# Designing a minibinder for an alkyl sulfatase C-terminal domain-containing protein

The target was an alkyl sulfatase C-terminal domain-containing protein from a Euryarchaeota archaeon.

Target sequence: MEIGEELRRTIEKFVGEVNNNERVQKLIRKWSSVVNIWGRDIDEGYILEVQNGKVISVRKAASKDDATVKVIGDTATLIRMFNGKEKIAHLYLDGVIETYGSERDQIVLDAIARLLWS

Starting binder: MSKVETILEKAEEAEKIQLESIKEIEKLGNKELLKEAKYLYKPFKKRVKRAVKKLSENEGNSPEIIFDYRTQLIRIENYAKVFRWMVVQAKLFQ

Computed backbone of the complex, before any changes:
């Protein structure tokens, strides 16, 4: 399987988990955002469109800058992270990934991961 | 102000934020976030000491030294940022 396709499938699985997890949904019911998950080693990424807590669309990003809220890293790292094998905050502290966007959106992204996998 | 003095000043500010955050997380009663915050805080002073030592031993303003200096400042700031994230999350998870 091509690593870009593995990233896409990982993100689709993550989206399903977000949309169907009661604790996450309670937390993010009023949160709307557009998030680019960008694999910098392959120059490919996926846009999550979130409306009122639901991820309503996953589409291929046109570029690294196709959304203001971004999570950027090597594709293999992003696959592990979005499968719950690595913590966003720890990867961010170590400089392994970069996160961009409002502080609120970055806090919410990390909080979603904590509720799904801790 | 020297690079070393700036690192030490920023580290003091960041350490204060980390310790205050740990106290607030404990007060909010989130045991998992408290455990993580203490774990992340534990190596902080040692990492600062190593950054200061490296800067003290490598005087100058070559692009490499300036890059290393800025990298250390960003990491110190990120420590404070991540601890503030955890305080907000502890409030949200109540």
């Amino acid at each position: 399987m091509e690593i870009g396709e593995e990233l896409r499938r990982t993100i689709e699985k993550f989206v399903g988990e977000v949309n169907n997890n009661e604790r996450v949904q309670k937390l993010i019911r009023k949160w709307s955002s557009v998030v680019n998950i960008w694999g910098r080693d392959i120059d490919e990424g996926y846009i999550l469109e979130v409306q009122n807590g639901k991820v309503i669309s996953v589409r291929k990003a046109a570029s690294k800058d196709d959304a203001t809220v971004k999570v950027i890293g090597d594709t293999a790292t992003l696959i592990r992270m979005f499968n719950g094998k690595e913590k966003i905050a720890h990867l961010y502290l170590d400089g392994v990934i970069e996160t961009y966007g409002s502080e609120r959106d970055q806090i919410v992204l990390d909080a979603i991961a904590r509720l799904l996998w801790s | 102000m020297s690079k070393v003095e700036t690192i030490l000043e920023k580290a003091e500010e960041a350490e204060k934020i980390q310790l205050e955050s740990i106290k607030e997380i404990e007060k909010l009663g989130n045991k998992e976030l408290l455990k993580e915050a203490k774990y992340l805080y534990k190596p902080f002073k040692k990492r600062v000491k190593r950054a200061v030592k490296k800067l003290s031993e490598n005087e100058g303003n070559s692009p490499e030294i300036i890059f290393d200096y800025r990298t250390q400042l960003i990491r110190i700031e990120n420590y404070a940022k991540v601890f503030r994230w955890m305080v907000v999350q502890a409030k949200l998870f109540q």

All structures and binding effects here are computed estimates that only experiments could confirm.

## Round 1: F93Y

The interaction made by the F93Y variant was predicted to be far weaker than that of the starting design, which remained the baseline. F93, on the binder's third helix, rested against target L27, A111 and L115. Tyrosine kept the leucine contacts but lost A111. Its added hydroxyl was probably a poor match for this nonpolar patch.

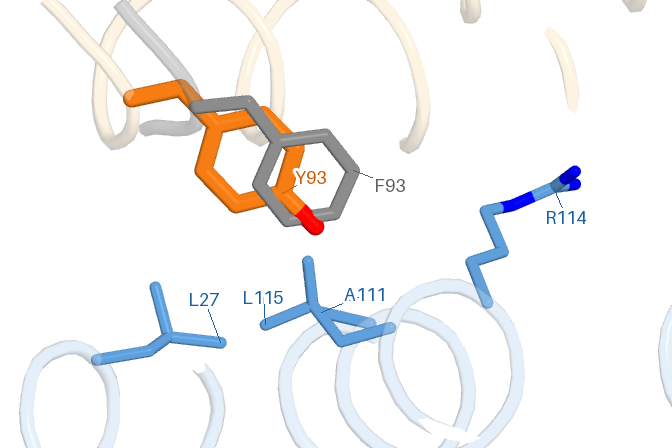
F93Y beside target L27, A111, R114 and L115, with the old side chain gray, the new one orange and target residues blue. Only one of the repeated predictions is pictured each time, with dashes for its possible hydrogen bonds; the text goes by what most predictions agree on, which may be fewer bonds.

## Round 2: E36D

The short version for E36D: likely better binding. On the binder's second helix, E36 had formed salt bridges with target K87 and R114 and a hydrogen bond to H90. Aspartate gave up the K87 bridge, kept the others and also nestled against H90, while binder W85 gained contact with target A89. The shorter acid may have allowed a closer fit. E36D joined the baseline.

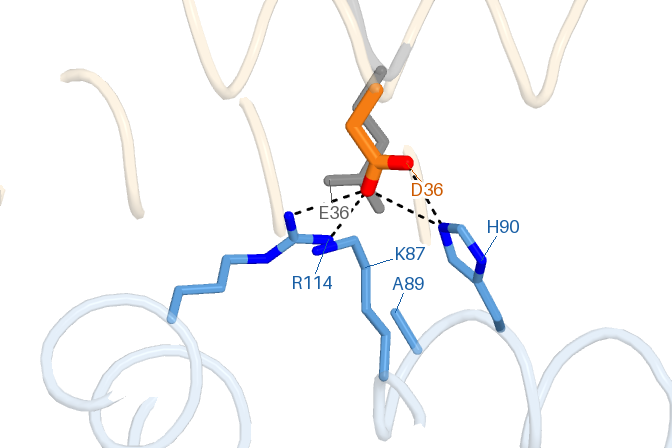
E36D with target K87, A89, H90 and R114.

## Round 3: E32N

With E32N, the binder was expected to hold the target about as strongly as the baseline did. Glutamate and asparagine each only grazed target S118, suggesting that the charge at this peripheral position mattered little. E32 stayed.

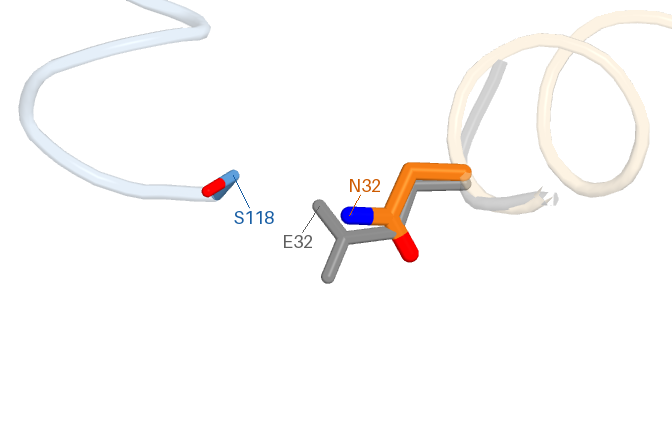
E32N near target S118.

## Round 4: R84K

R84K had no expected effect on affinity and was not adopted. In the baseline, binder R84 only brushed target E103, and lysine made no lasting contact. Binder K81 also stopped leaning on target Y92, and W85 on A89, at no evident cost.

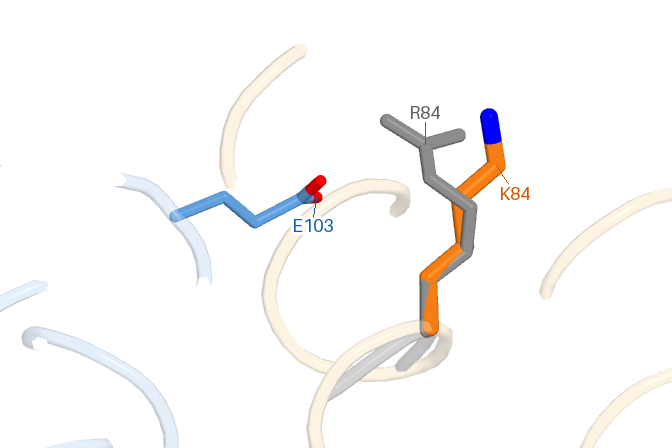
R84K near target E103.

## Round 5: L33M and V88L

The variant carrying L33M and V88L kept roughly the baseline's predicted strength. Methionine lay against target R114 as leucine had. On the third helix, V88 had sat against target I107, which the larger leucine scarcely reached, and binder W85 lost target A89. These hydrophobic exchanges seemed tolerable together, but neither was kept.

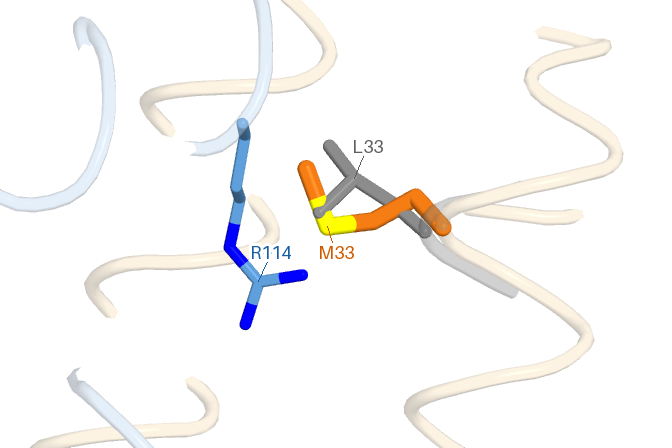
L33M beside target R114.

## Round 6: K81R

For K81R, the short version was likely no change in binding. Binder K81 had lain along target Y92 and hydrogen-bonded to it. Arginine kept the bond and added a salt bridge to target E103, but the packing against Y92 disappeared, as did that of binder W85 against target A89. Gains and losses may have cancelled, and K81 stayed.

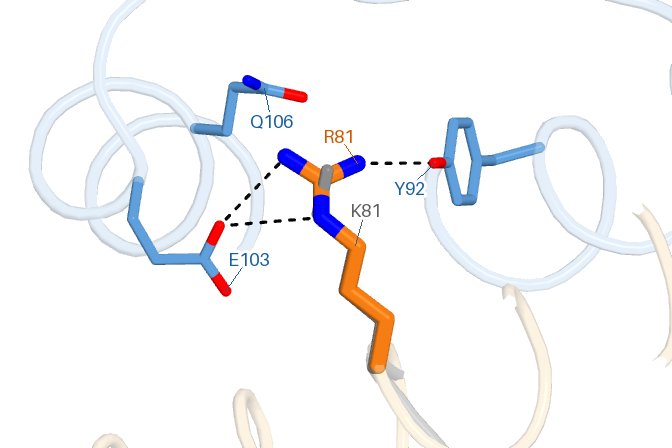
K81R with target Y92, E103 and Q106.

## Round 7: D36Q and W85M

Given D36Q and W85M, the binder was predicted to bind far less strongly, and the pair was dropped. No reliable bound arrangement emerged, so only the old contacts offered clues. Glutamine removed the charge that paired D36 with target R114. Methionine removed the broad ring that had covered target A89, Y92, Q106, I107 and D110. Either change, or both, could have been responsible.

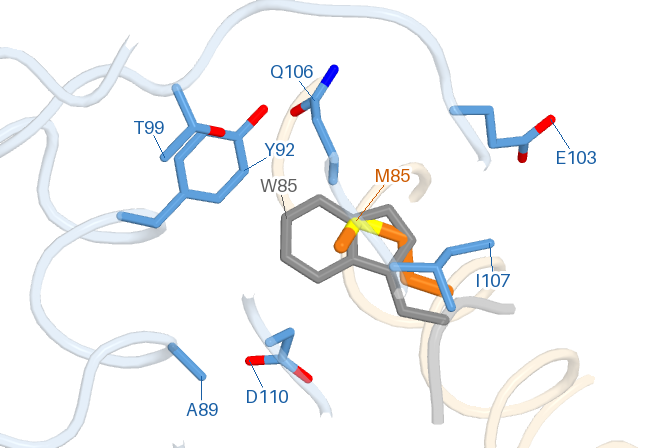
W85M among target A89, Y92, E103, Q106, I107 and D110.

## Round 8: V82T

No appreciable effect on affinity was expected from V82T. On the binder's third helix, valine had touched target Y92, whereas the similarly shaped but more polar threonine touched L93. Binder K81 lost its hold on target Y92, and W85 on A89, suggesting that these contacts were dispensable. The baseline kept valine.

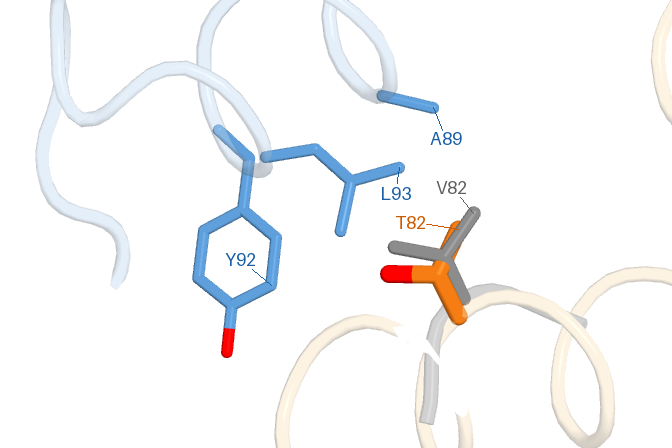
V82T with target A89, Y92 and L93.

## Round 9: R84L and F93H

The interaction made with R84L and F93H lost a great deal of predicted strength, leaving the baseline unchanged. The complex could not be modelled with confidence. Binder R84 had been marginal to target E103, whereas F93 lay against target L27, A111, R114 and L115. Given round 1, the polar histidine was the likelier cause, although it was not tested alone.

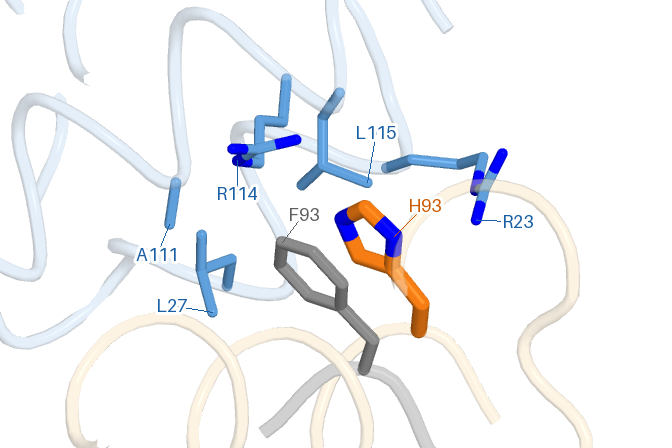
F93H with target R23, L27, A111, R114 and L115.

## Round 10: K81Y and F93K

In short, K81Y with F93K likely meant much worse binding, and both were discarded. Again there was no dependable model of the complex. Tyrosine replaced the lysine that bonded to target Y92, while the new lysine would have brought positive charge to the nonpolar patch beside target R114. That mismatch was plausible, but the two effects could not be separated.

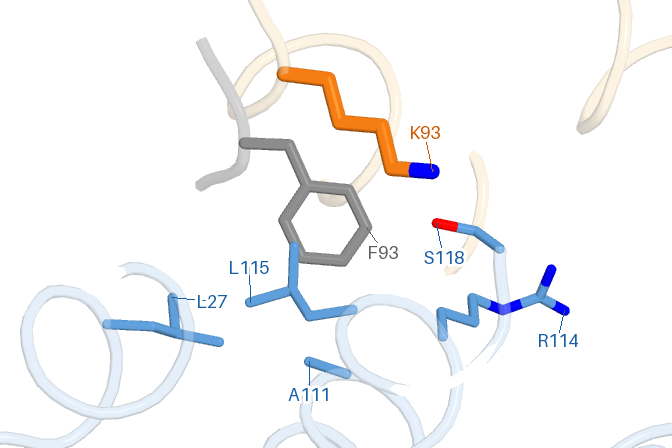
F93K with target L27, A111, R114, L115 and S118.

## Round 11: E12K

After E12K, the binder was predicted to bind about as strongly as before. Position 12 lay on its first helix, and neither side chain made sustained contact with the target, which probably explained why reversing the charge did so little. E12 was retained.

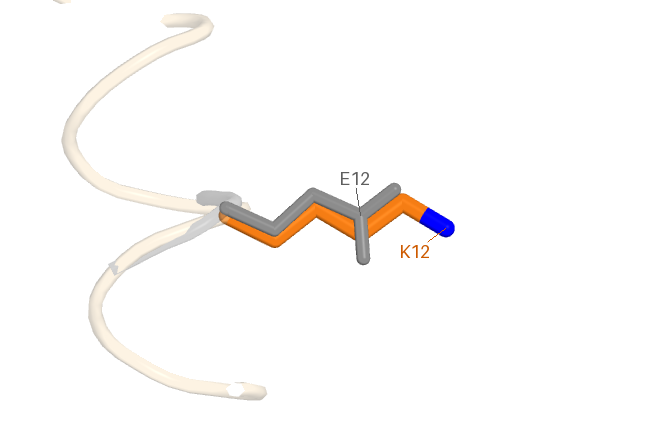
E12K, with no target residue close enough to be drawn.

## Round 12: Y79F

The expected effect of Y79F on affinity was negligible. Both rings, on the binder's third helix, rested against target L93, so the ring apparently supplied the contact without help from the hydroxyl. The baseline kept tyrosine.

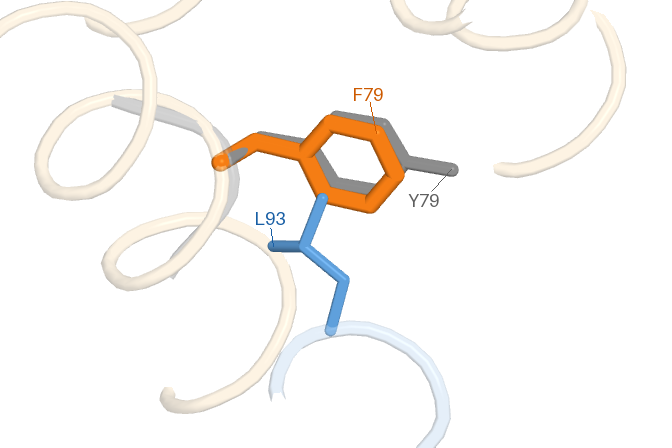
Y79F beside target L93.

## Round 13: P43R and W85R

The variant with P43R and W85R gained predicted strength and became the new baseline. P43, on the binder's second helix, had made no regular target contact, but arginine reached target D94 to form a salt bridge. Replacing proline may also have steadied the helix.

R85 gave up tryptophan's contacts with target A89, Y92 and D110, stayed against Q106 and I107, and added a hydrogen bond to Q106 and a salt bridge to E103. Meanwhile, binder K81 let go of target Y92, and binder M86 of target R114. Pairing with the target's acids plausibly outweighed these losses, though neither substitution could be credited alone.

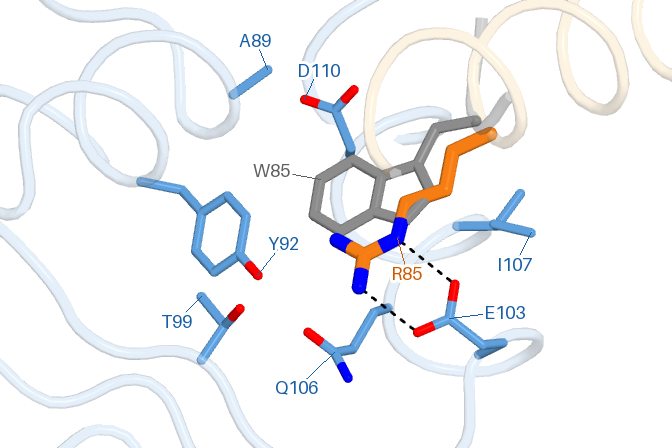
W85R among target A89, Y92, E103, Q106, I107 and D110.

## Round 14: E32W

The short version for E32W: likely no change in binding. Binder E32 now rested against target S118. Tryptophan touched R114 as well, but binder F93 lost its own R114 contact, so one ring may simply have stood in for another. The substitution was not kept.

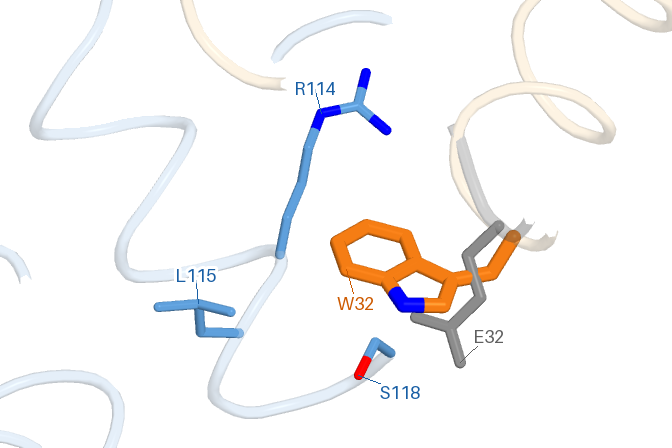
E32W with target R114, L115 and S118.

## Round 15: F93E

Carrying F93E, the binder was expected to bind less strongly, so F93 stayed. Glutamate formed a salt bridge with target R23 but abandoned L27, A111, R114 and L115. Binder Q89 also lost its hydrogen bonds to target D110, R114 and the I107 backbone. The new ion pair apparently could not repay the loss of nonpolar packing and the neighbouring bonds.

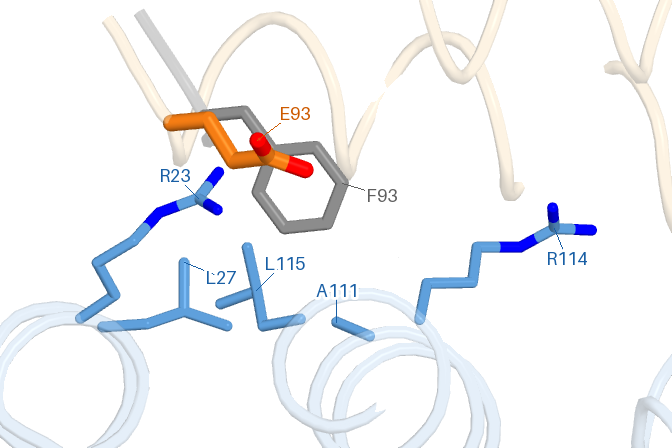
F93E with target R23, L27, A111, R114 and L115.

## Round 16: K81T and L92V

K81T with L92V had no expected effect on affinity, and the baseline stood. Binder K81 had been lying against target E103, which the shorter threonine only skimmed. At binder position 92, valine preserved leucine's contact with target L27. Together, the smaller side chains seemed adequate.

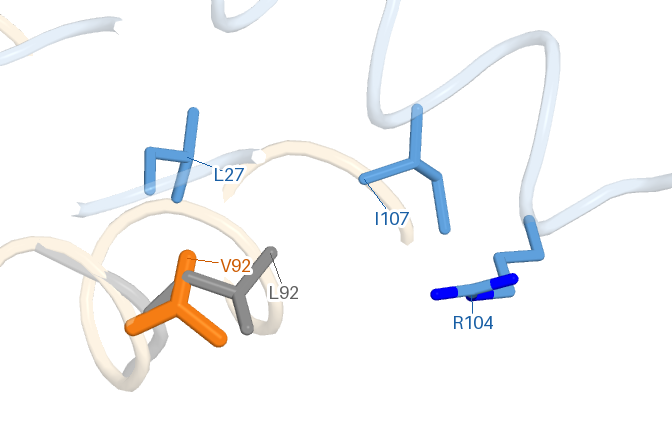
L92V with target L27, R104 and I107.

## The overall best design

The best design came from round 13 and carried E36D, P43R and W85R. Its interface was modelled with confidence, and its predicted binding was far better than the starting design's.

Final binder: MSKVETILEKAEEAEKIQLESIKEIEKLGNKELLKDAKYLYKRFKKRVKRAVKKLSENEGNSPEIIFDYRTQLIRIENYAKVFRRMVVQAKLFQ

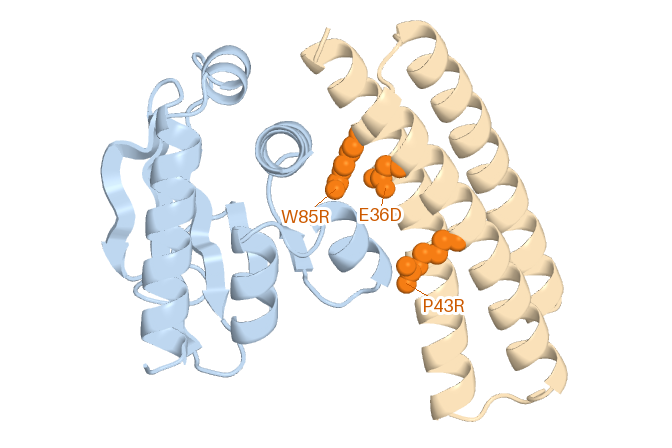
The whole final complex, with the target pale blue, the binder pale orange and the side chains that differ from the start as orange spheres.

## What this target wants from a binder

The predictions favored phenylalanine at binder position 93, against target L27, A111 and L115. Every variant placing a more polar or charged side chain there fared worse, even with tyrosine. Nearby, binder Q89 hydrogen-bonded to target I107, D110 and R114, although it was never varied.

They also favored complementary charges: aspartate at binder position 36, facing target H90 and R114, and arginines at 43 and 85, introduced together, facing target D94 and E103. Binder R47 also paired with target D94. Between these sites, binder Y39, L40, N78, Y79 and V82 covered the surface formed by target H90, Y92 and L93, and binder V88 and L92 supplied nonpolar contacts with target I107 and L27.

Binder positions 12, 32 and 79 accepted the changes tried, as did 81, 82 and 84 for conservative ones, without predicted gain. The models argued against combining D36Q with W85M, and against trading the nonpolar packing at binder position 93 for a salt bridge.